Scientist: The target is a TIR domain-containing protein from an unclassified Exiguobacterium, possibly just one domain of it: MNFFNKNDLLSVGRKEVNNQIYSENSSSILKRRYINFQSSKTYDIFLSHSFQDADLILGFTKELEKRGYSVYVDWIEDGQLDRSNVNTATANQLKFRMKHCKCLLYISTDNSSFSKWMPWELGYFDGMKGKIAVVPVVDSDTFKGPYKGQEYLGLYSYITYAEAIYVNHLDGSRNVFFEWIRSTRR

The starting design is an 87-residue minibinder: MTPDERALERLEEAKELAGRVAAAPEPDLALTAEAVDRLIDVLSEMPGLSPDVAIRVGVQGMEYYYVLKKSDPRAAARAEPYLRDYM

Co-folded model of the target and the binder:
């Protein structure tokens, strides 16, 4: 059982950037995906992430899509949705998008602690559906033992992977992610 | 229909059955055996697929396998020879 490795995810993201017909970076690819989103479609996963992690997030999205999951990545244009500040228009759009997702994955990186919206997204989704898991992203493959979240993050199940993706619950049980997302378990 | 396209259709069938196995309130051995059969059908075709499609079949097949193994380890064991490179 491993946490997702930062460099592995960055490698996947860079490969996707290099596969583009146009010389796009990860932020541009994610923005294009957001613009093409169809509001009525239900997605498996709302991916809660720091704006500063775009390369890593593209890589993680590709890993999930390879495994057959549909992923909604919130990418917001400057001047249309202001994620730099808390405001009603941004909150309303995020609530609407989360409503169309089966679960929320909270991507825990060094940049996550600086996000104004990730803690709010987590709280809102918890109150709405409660189907939440934290995705620890680490620099080393040698981490052993259970995830210890900063403050309230320790209240949620966490993601590891091996031959499959696993949700690890606070009671020490685990589910294959494919099973968990289809279950009634929070 | 190309071999890749056929395999992706069969992968979707395997996914649907694995989802039904996962959703069952208690183990359904007949459904699990059927789901294992559909999984084997697509896994057995992997040598004839493009590399990208073969990887998708194998990676998704591993998740379905663990769902099926939880329901009926003996039935799921029939798929193991086809998944050796992922174990």

What does the site look like?

Colleague: The target presents a basic pair, K66 and R67, followed by a loop carrying G68 and Y69. It also offers a stretch from E163 to Y166, a strand bearing V176, and a helix with F178, E179 and R182. The binder meets these with helices 1 and 3. Every structure and effect here comes from computer prediction, with nothing measured in a lab.

Scientist: With that design as the baseline, what do R38E and I55E do?

Colleague: Their predicted effect is positive, and both enter the baseline. On binder helix 3, I55 rests against target K66; glutamate keeps that contact and adds a salt bridge. Position 38, on helix 2, has no lasting target contact either way. The charge pair is the likely explanation, though neither edit is tested alone.

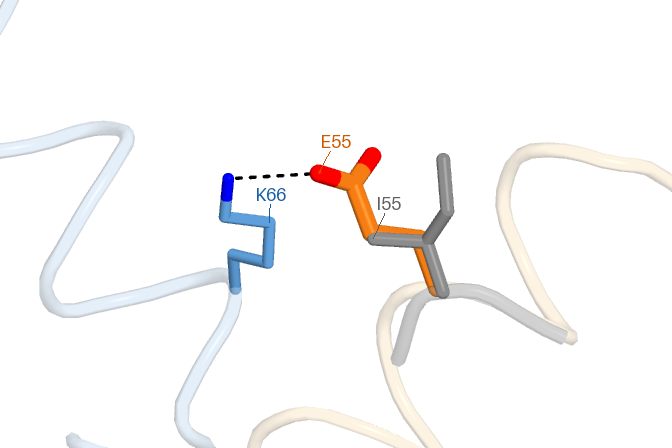
I55E beside target K66, with the old side chain gray, the new one orange and the target residue blue. Only one of the repeated predictions is pictured each time, with dashes for its possible hydrogen bonds; only those that persist from model to model count as bonds in the text.

Scientist: How about A18V, E80R and M87F?

Colleague: The predicted effect is strongly negative, so the baseline stays. In it, A18 on binder helix 1 touches target F178, the terminal M87 grazes target E163, and E80 on helix 4 makes no steady contact. The candidate cannot be placed reliably on the target, so contacts cannot identify the cause.

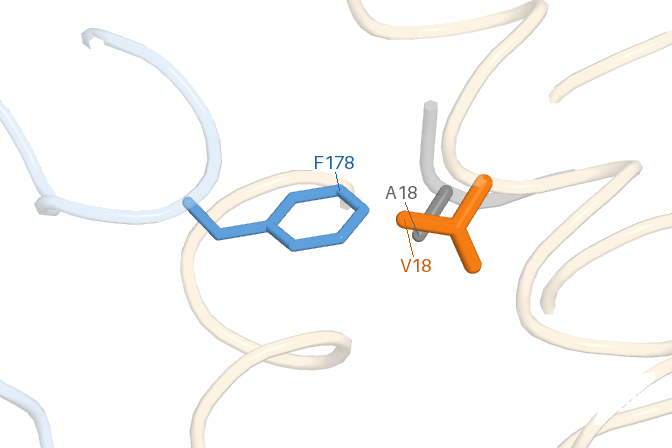
Binder edit A18V beside target F178.

Scientist: What happens with A22H, R56Y and Q60E?

Colleague: This candidate has a strongly negative predicted effect and is dropped. In the baseline, binder A22 meets target E179, R56 lies against target K66, and Q60 hydrogen-bonds to the K66 backbone while touching target R67. Glutamate lacks glutamine's amide donor, which might matter for that bond, but the new arrangement is too uncertain to tell.

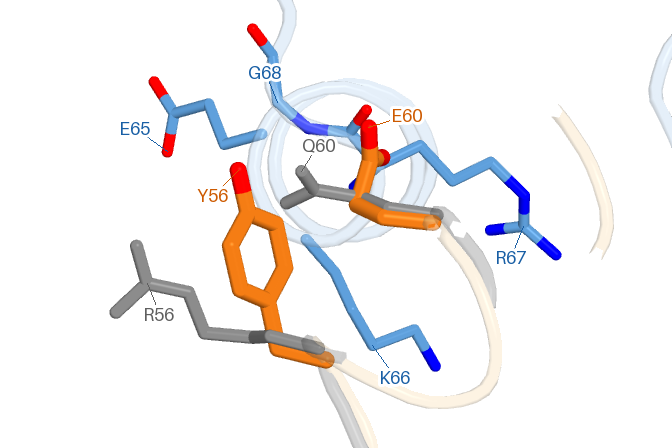
Q60E and R56Y laid onto the baseline pose, near target E65, K66, R67 and G68.

Scientist: And E55F with V67A?

Colleague: Strongly negative in the prediction, and neither is kept. Binder F55 still touches target K66 but cannot form the salt bridge. Further along helix 3, A67 still meets target F178, with less hydrophobic surface than valine. Either loss could matter, and gains elsewhere, including a hydrogen bond from binder K15 to the target's G68 backbone, do not compensate.

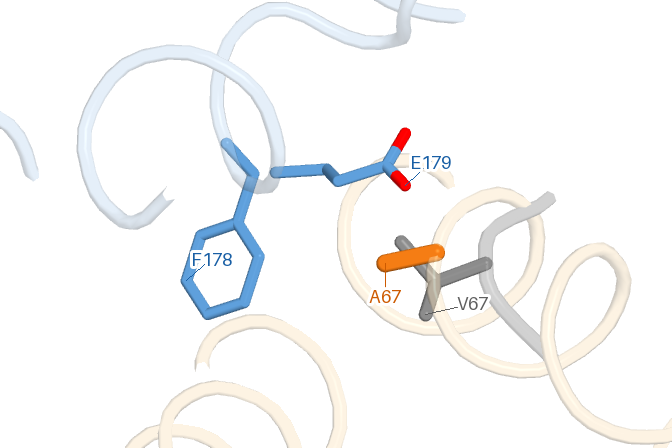
Binder edit V67A with target F178 and E179.

Scientist: What about E55V, Y64R and M87T?

Colleague: The baseline holds, because their predicted effect is strongly negative. Valine removes the charge that pairs with target K66, and arginine replaces a helix 3 aromatic ring lying against target F178. Threonine replaces a methionine that only brushes target E163. The first two changes are plausible causes, but no dependable complex emerges to confirm that.

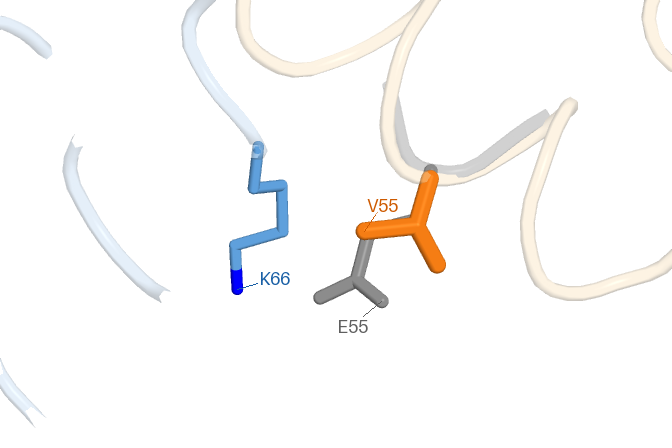
E55V superimposed on the baseline pose beside target K66.

Scientist: Suppose helix 3 takes M62A and Y66D.

Colleague: That gives a large negative predicted effect, and both are discarded. Binder M62 and Y66 both lean on target E163. Alanine hardly reaches it, while aspartate hydrogen-bonds to target Y166 instead. Binder E63 also loses its hydrogen bond to the target's I165 backbone. Lost bulk, or a new acid near E163, may be responsible.

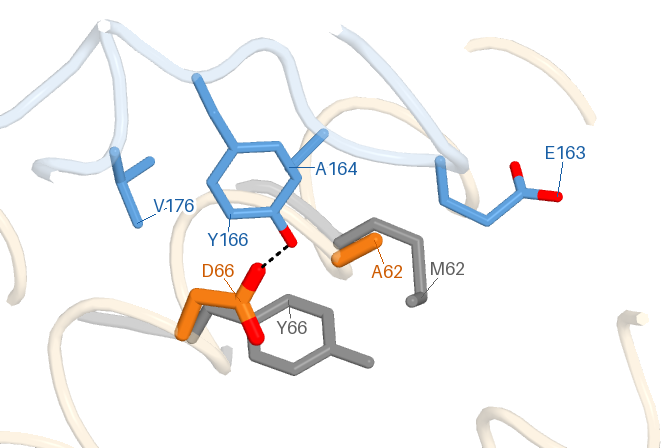
Y66D and M62A with target E163, A164, Y166 and V176.

Scientist: How do A18V, P47A and R74E fare?

Colleague: The predicted effect is positive, making this the baseline. Binder V18 keeps alanine's contact with target F178 and offers the ring more hydrophobic surface. Elsewhere, binder K15 gains a hydrogen bond to the target's G68 backbone, and binder K70 settles against target E179. Positions 47 and 74, on helices 2 and 4, have no stable target contact before or after, but could contribute indirectly.

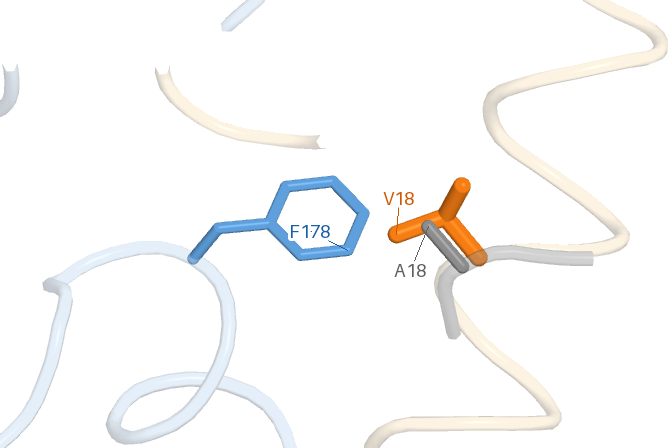
A18V on the binder, next to target F178.

Scientist: What follows from A22L, E55V and E63L?

Colleague: A strongly negative predicted effect, so nothing carries forward. Binder E63, on helix 3, normally hydrogen-bonds to target Y69 and the I165 backbone while nestling against Y69 and A164. A leucine side chain cannot make those bonds. Valine also gives up the charge facing target K66, and L22 adds bulk where alanine meets target E179. With no trustworthy placement, their shares remain unclear.

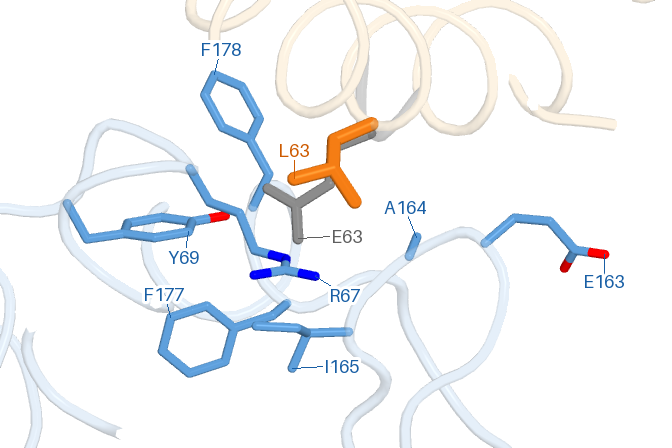
E63L laid onto the baseline pose among target residues including Y69, A164, I165 and F178.

Scientist: And a candidate with K15Y, K70R and Y86F?

Colleague: Its predicted effect is strongly negative, and it is set aside. On binder helix 1, Y15 keeps the contact with target F178 and replaces a like-charge encounter with target R182 by direct contact and a hydrogen bond. Binder R70 preserves the salt bridge to target E179, and position 86 still skims target E163.

The cost may lie elsewhere. Binder R56 leaves target K66, Q60 loses its backbone hydrogen bond there, and E63 no longer rests against target Y69, although it gains a salt bridge to target R67. Attractive local contacts can accompany a poorer interface overall.

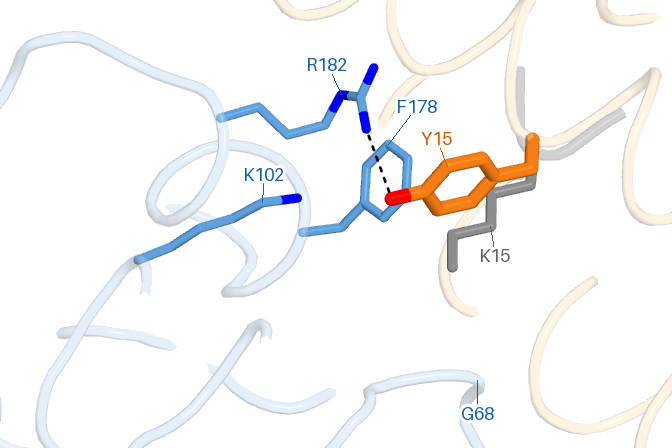
K15Y with target G68, K102, F178 and R182.

Scientist: What do R10L, V59L and M87F do?

Colleague: Together they have a positive predicted effect, and all join the baseline. On binder helix 3, L59 lies against target K66 and R67 as valine does, perhaps fitting their long carbon chains better. Position 10 remains without steady contact, and F87, like methionine, just grazes target E163, so the contacts do not settle the cause. With A18V and M87F now both accepted, E80R becomes the suspect in their earlier combination, though the backgrounds differ.

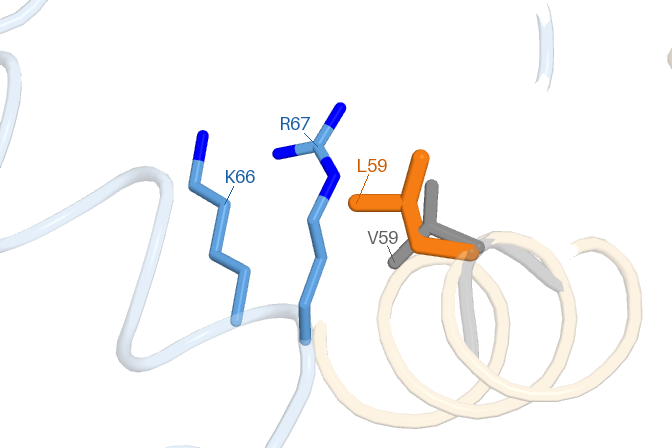
V59L beside target K66 and R67.

Scientist: How about Q60D with Y64V?

Colleague: The predicted effect is sharply negative, leaving the baseline unchanged. Binder Q60 hydrogen-bonds to the target's K66 backbone and touches R67 and G68; aspartate is shorter and lacks the amide. Valine removes the binder ring that meets target F178. Both losses could matter, but the candidate has no reliable bound arrangement to inspect.

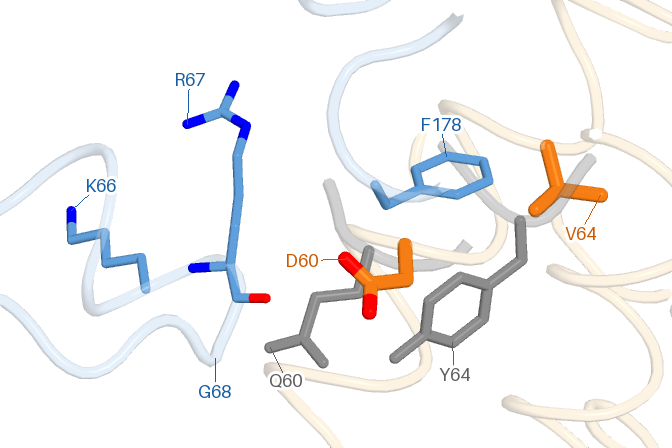
Q60D and Y64V with target K66, R67, G68 and F178.

Scientist: What about V18N, E55D and F87Y?

Colleague: These come out strongly negative in predicted effect and are not retained. Binder N18 still touches target F178, but presents a polar amide to a hydrophobic ring. D55 keeps the salt bridge to target K66 while losing glutamate's snug contact, and Y87 loses the faint touch on target E163. Reach may matter alongside charge at position 55, although N18 could equally explain the result.

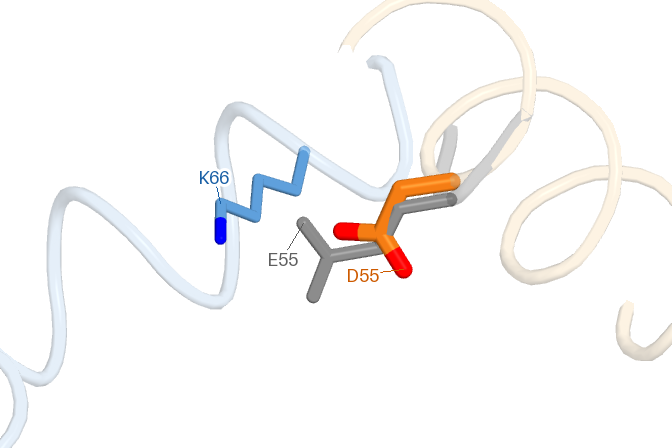
E55D beside target K66.

Scientist: And Y66M plus K70Y?

Colleague: The predicted effect is roughly neutral, so the baseline stands. Binder M66 keeps the contact with target E163 and adds A164, while Y70 gives up the salt bridge and scarcely reaches target E179. Binder E63 loses its bond to the target's I165 backbone but gains contact with V176 and F178, and binder A22 also reaches F178. Gains and losses may cancel.

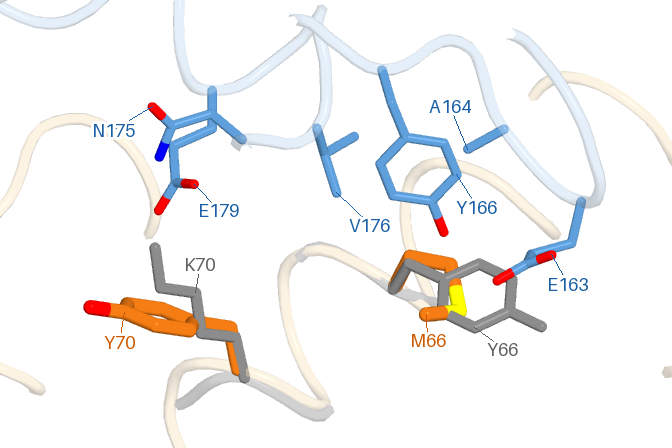
Y66M and K70Y with target E163, A164, Y166, N175, V176 and E179.

Scientist: What happens with L59Y and F87L?

Colleague: Their predicted effect is negative, and neither stays. Binder Y59 retains contact with target K66 and R67 and adds a hydrogen bond to K66, but binder R56 loses its contact with that lysine. L87 also loses the slight touch on target E163. The larger ring at 59 may disturb its neighbours more than the new bond repays.

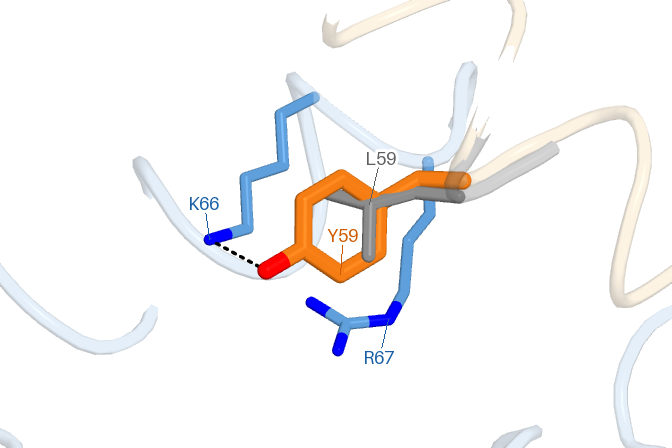
L59Y beside target K66 and R67.

Scientist: How does A22H with E63W and K70H compare?

Colleague: It is dropped, with a strongly negative predicted effect. Tryptophan puts a bulky ring where binder E63 hydrogen-bonds to target Y69 and the I165 backbone. Both histidines replace residues touching target E179, and a mostly uncharged histidine is a poor substitute for lysine in a salt bridge. These are only possible reasons, since the candidate's position on the target is unresolved.

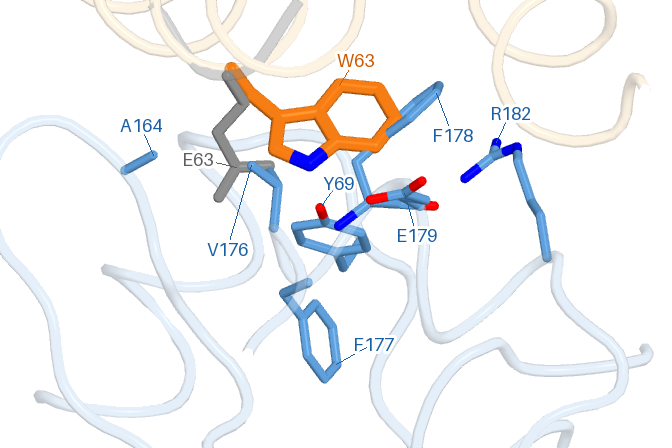
E63W overlaid on the baseline pose among target residues including Y69, A164, V176 and F178.

Scientist: Suppose helix 1 takes K15N and A22Y.

Colleague: The predicted effect is negative, so the baseline remains. Binder N15 trades like-charge proximity to target R182 for a hydrogen bond, but leaves F178. Y22 extends alanine's contact with target E179 to R182 and S183, and hydrogen-bonds to the E179 backbone. Meanwhile, binder Q60 loses its bond to the target's K66 backbone, and binder E63 leaves target A164 and I165 for the F178 backbone. The helix 1 gains may pull helix 3 out of position.

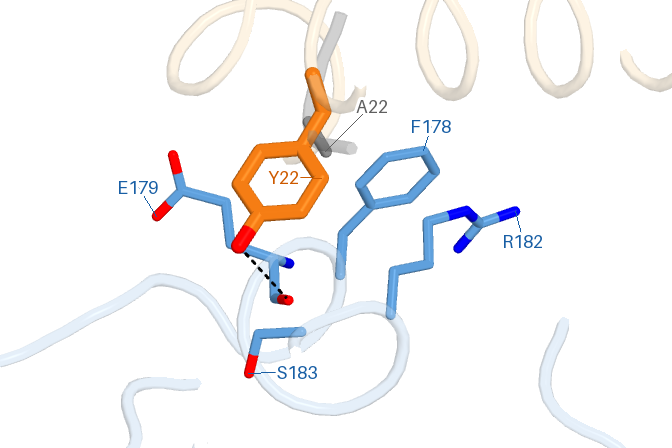
A22Y with target F178, E179, R182 and S183.

Scientist: And A24K, D41S and E74A?

Colleague: Essentially neutral in predicted effect, and they are not adopted. These binder positions lie in a loop, helix 2 and helix 4, respectively. None engages the target consistently before or after, which fits the lack of change.

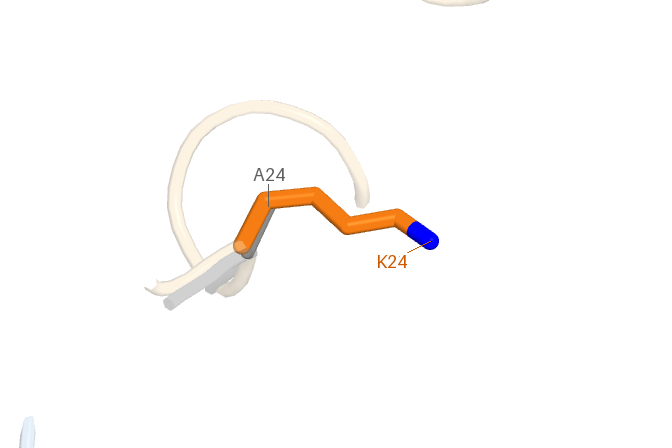
Binder edit A24K, with no target residue near enough to draw.

Scientist: Which design comes out best overall?

Colleague: The baseline carrying R10L, A18V, R38E, P47A, I55E, V59L, R74E and M87F. Their combined predicted effect against the start is strongly positive, and the interface is modelled with confidence.

Its sequence is: MTPDERALELLEEAKELVGRVAAAPEPDLALTAEAVDELIDVLSEMAGLSPDVAERVGLQGMEYYYVLKKSDPEAAARAEPYLRDYF

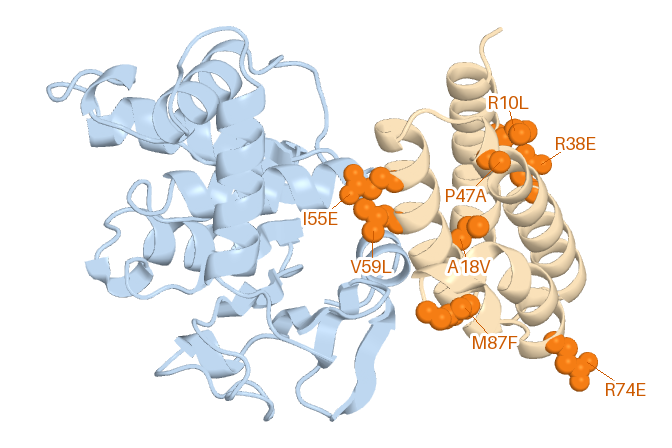
The final complex, with the target pale blue, the binder pale orange and side chains that differ from the start as orange spheres.

Scientist: What does this target want from a binder?

Colleague: Around target K66 and R67, the predictions favor a glutamate at binder position 55, a medium aliphatic side chain such as leucine at 59, and R56 alongside. They favor keeping the binder's Q60 amide bonded to the target's K66 backbone, and its E63 carboxylate bonded to target Y69 and the I165 backbone.

Target F178 is best served by nonpolar surface, supplied by binder V18, Y64, V67 and probably the carbon chain of K15. Substantial side chains at binder 62 and 66 cover target E163. Binder A22 and K70 meet target E179, although the K70 salt bridge appears dispensable when K70Y accompanies Y66M.

The predictions disfavor candidates that shorten or neutralize binder E55, put an acid at 60, make 63 hydrophobic, or shrink or polarize the side chains around target F178. They also disfavor new tyrosines at binder 15, 22 or 59 that gain hydrogen bonds while established helix 3 contacts slip. Because every candidate combines edits, each of these preferences is an inference.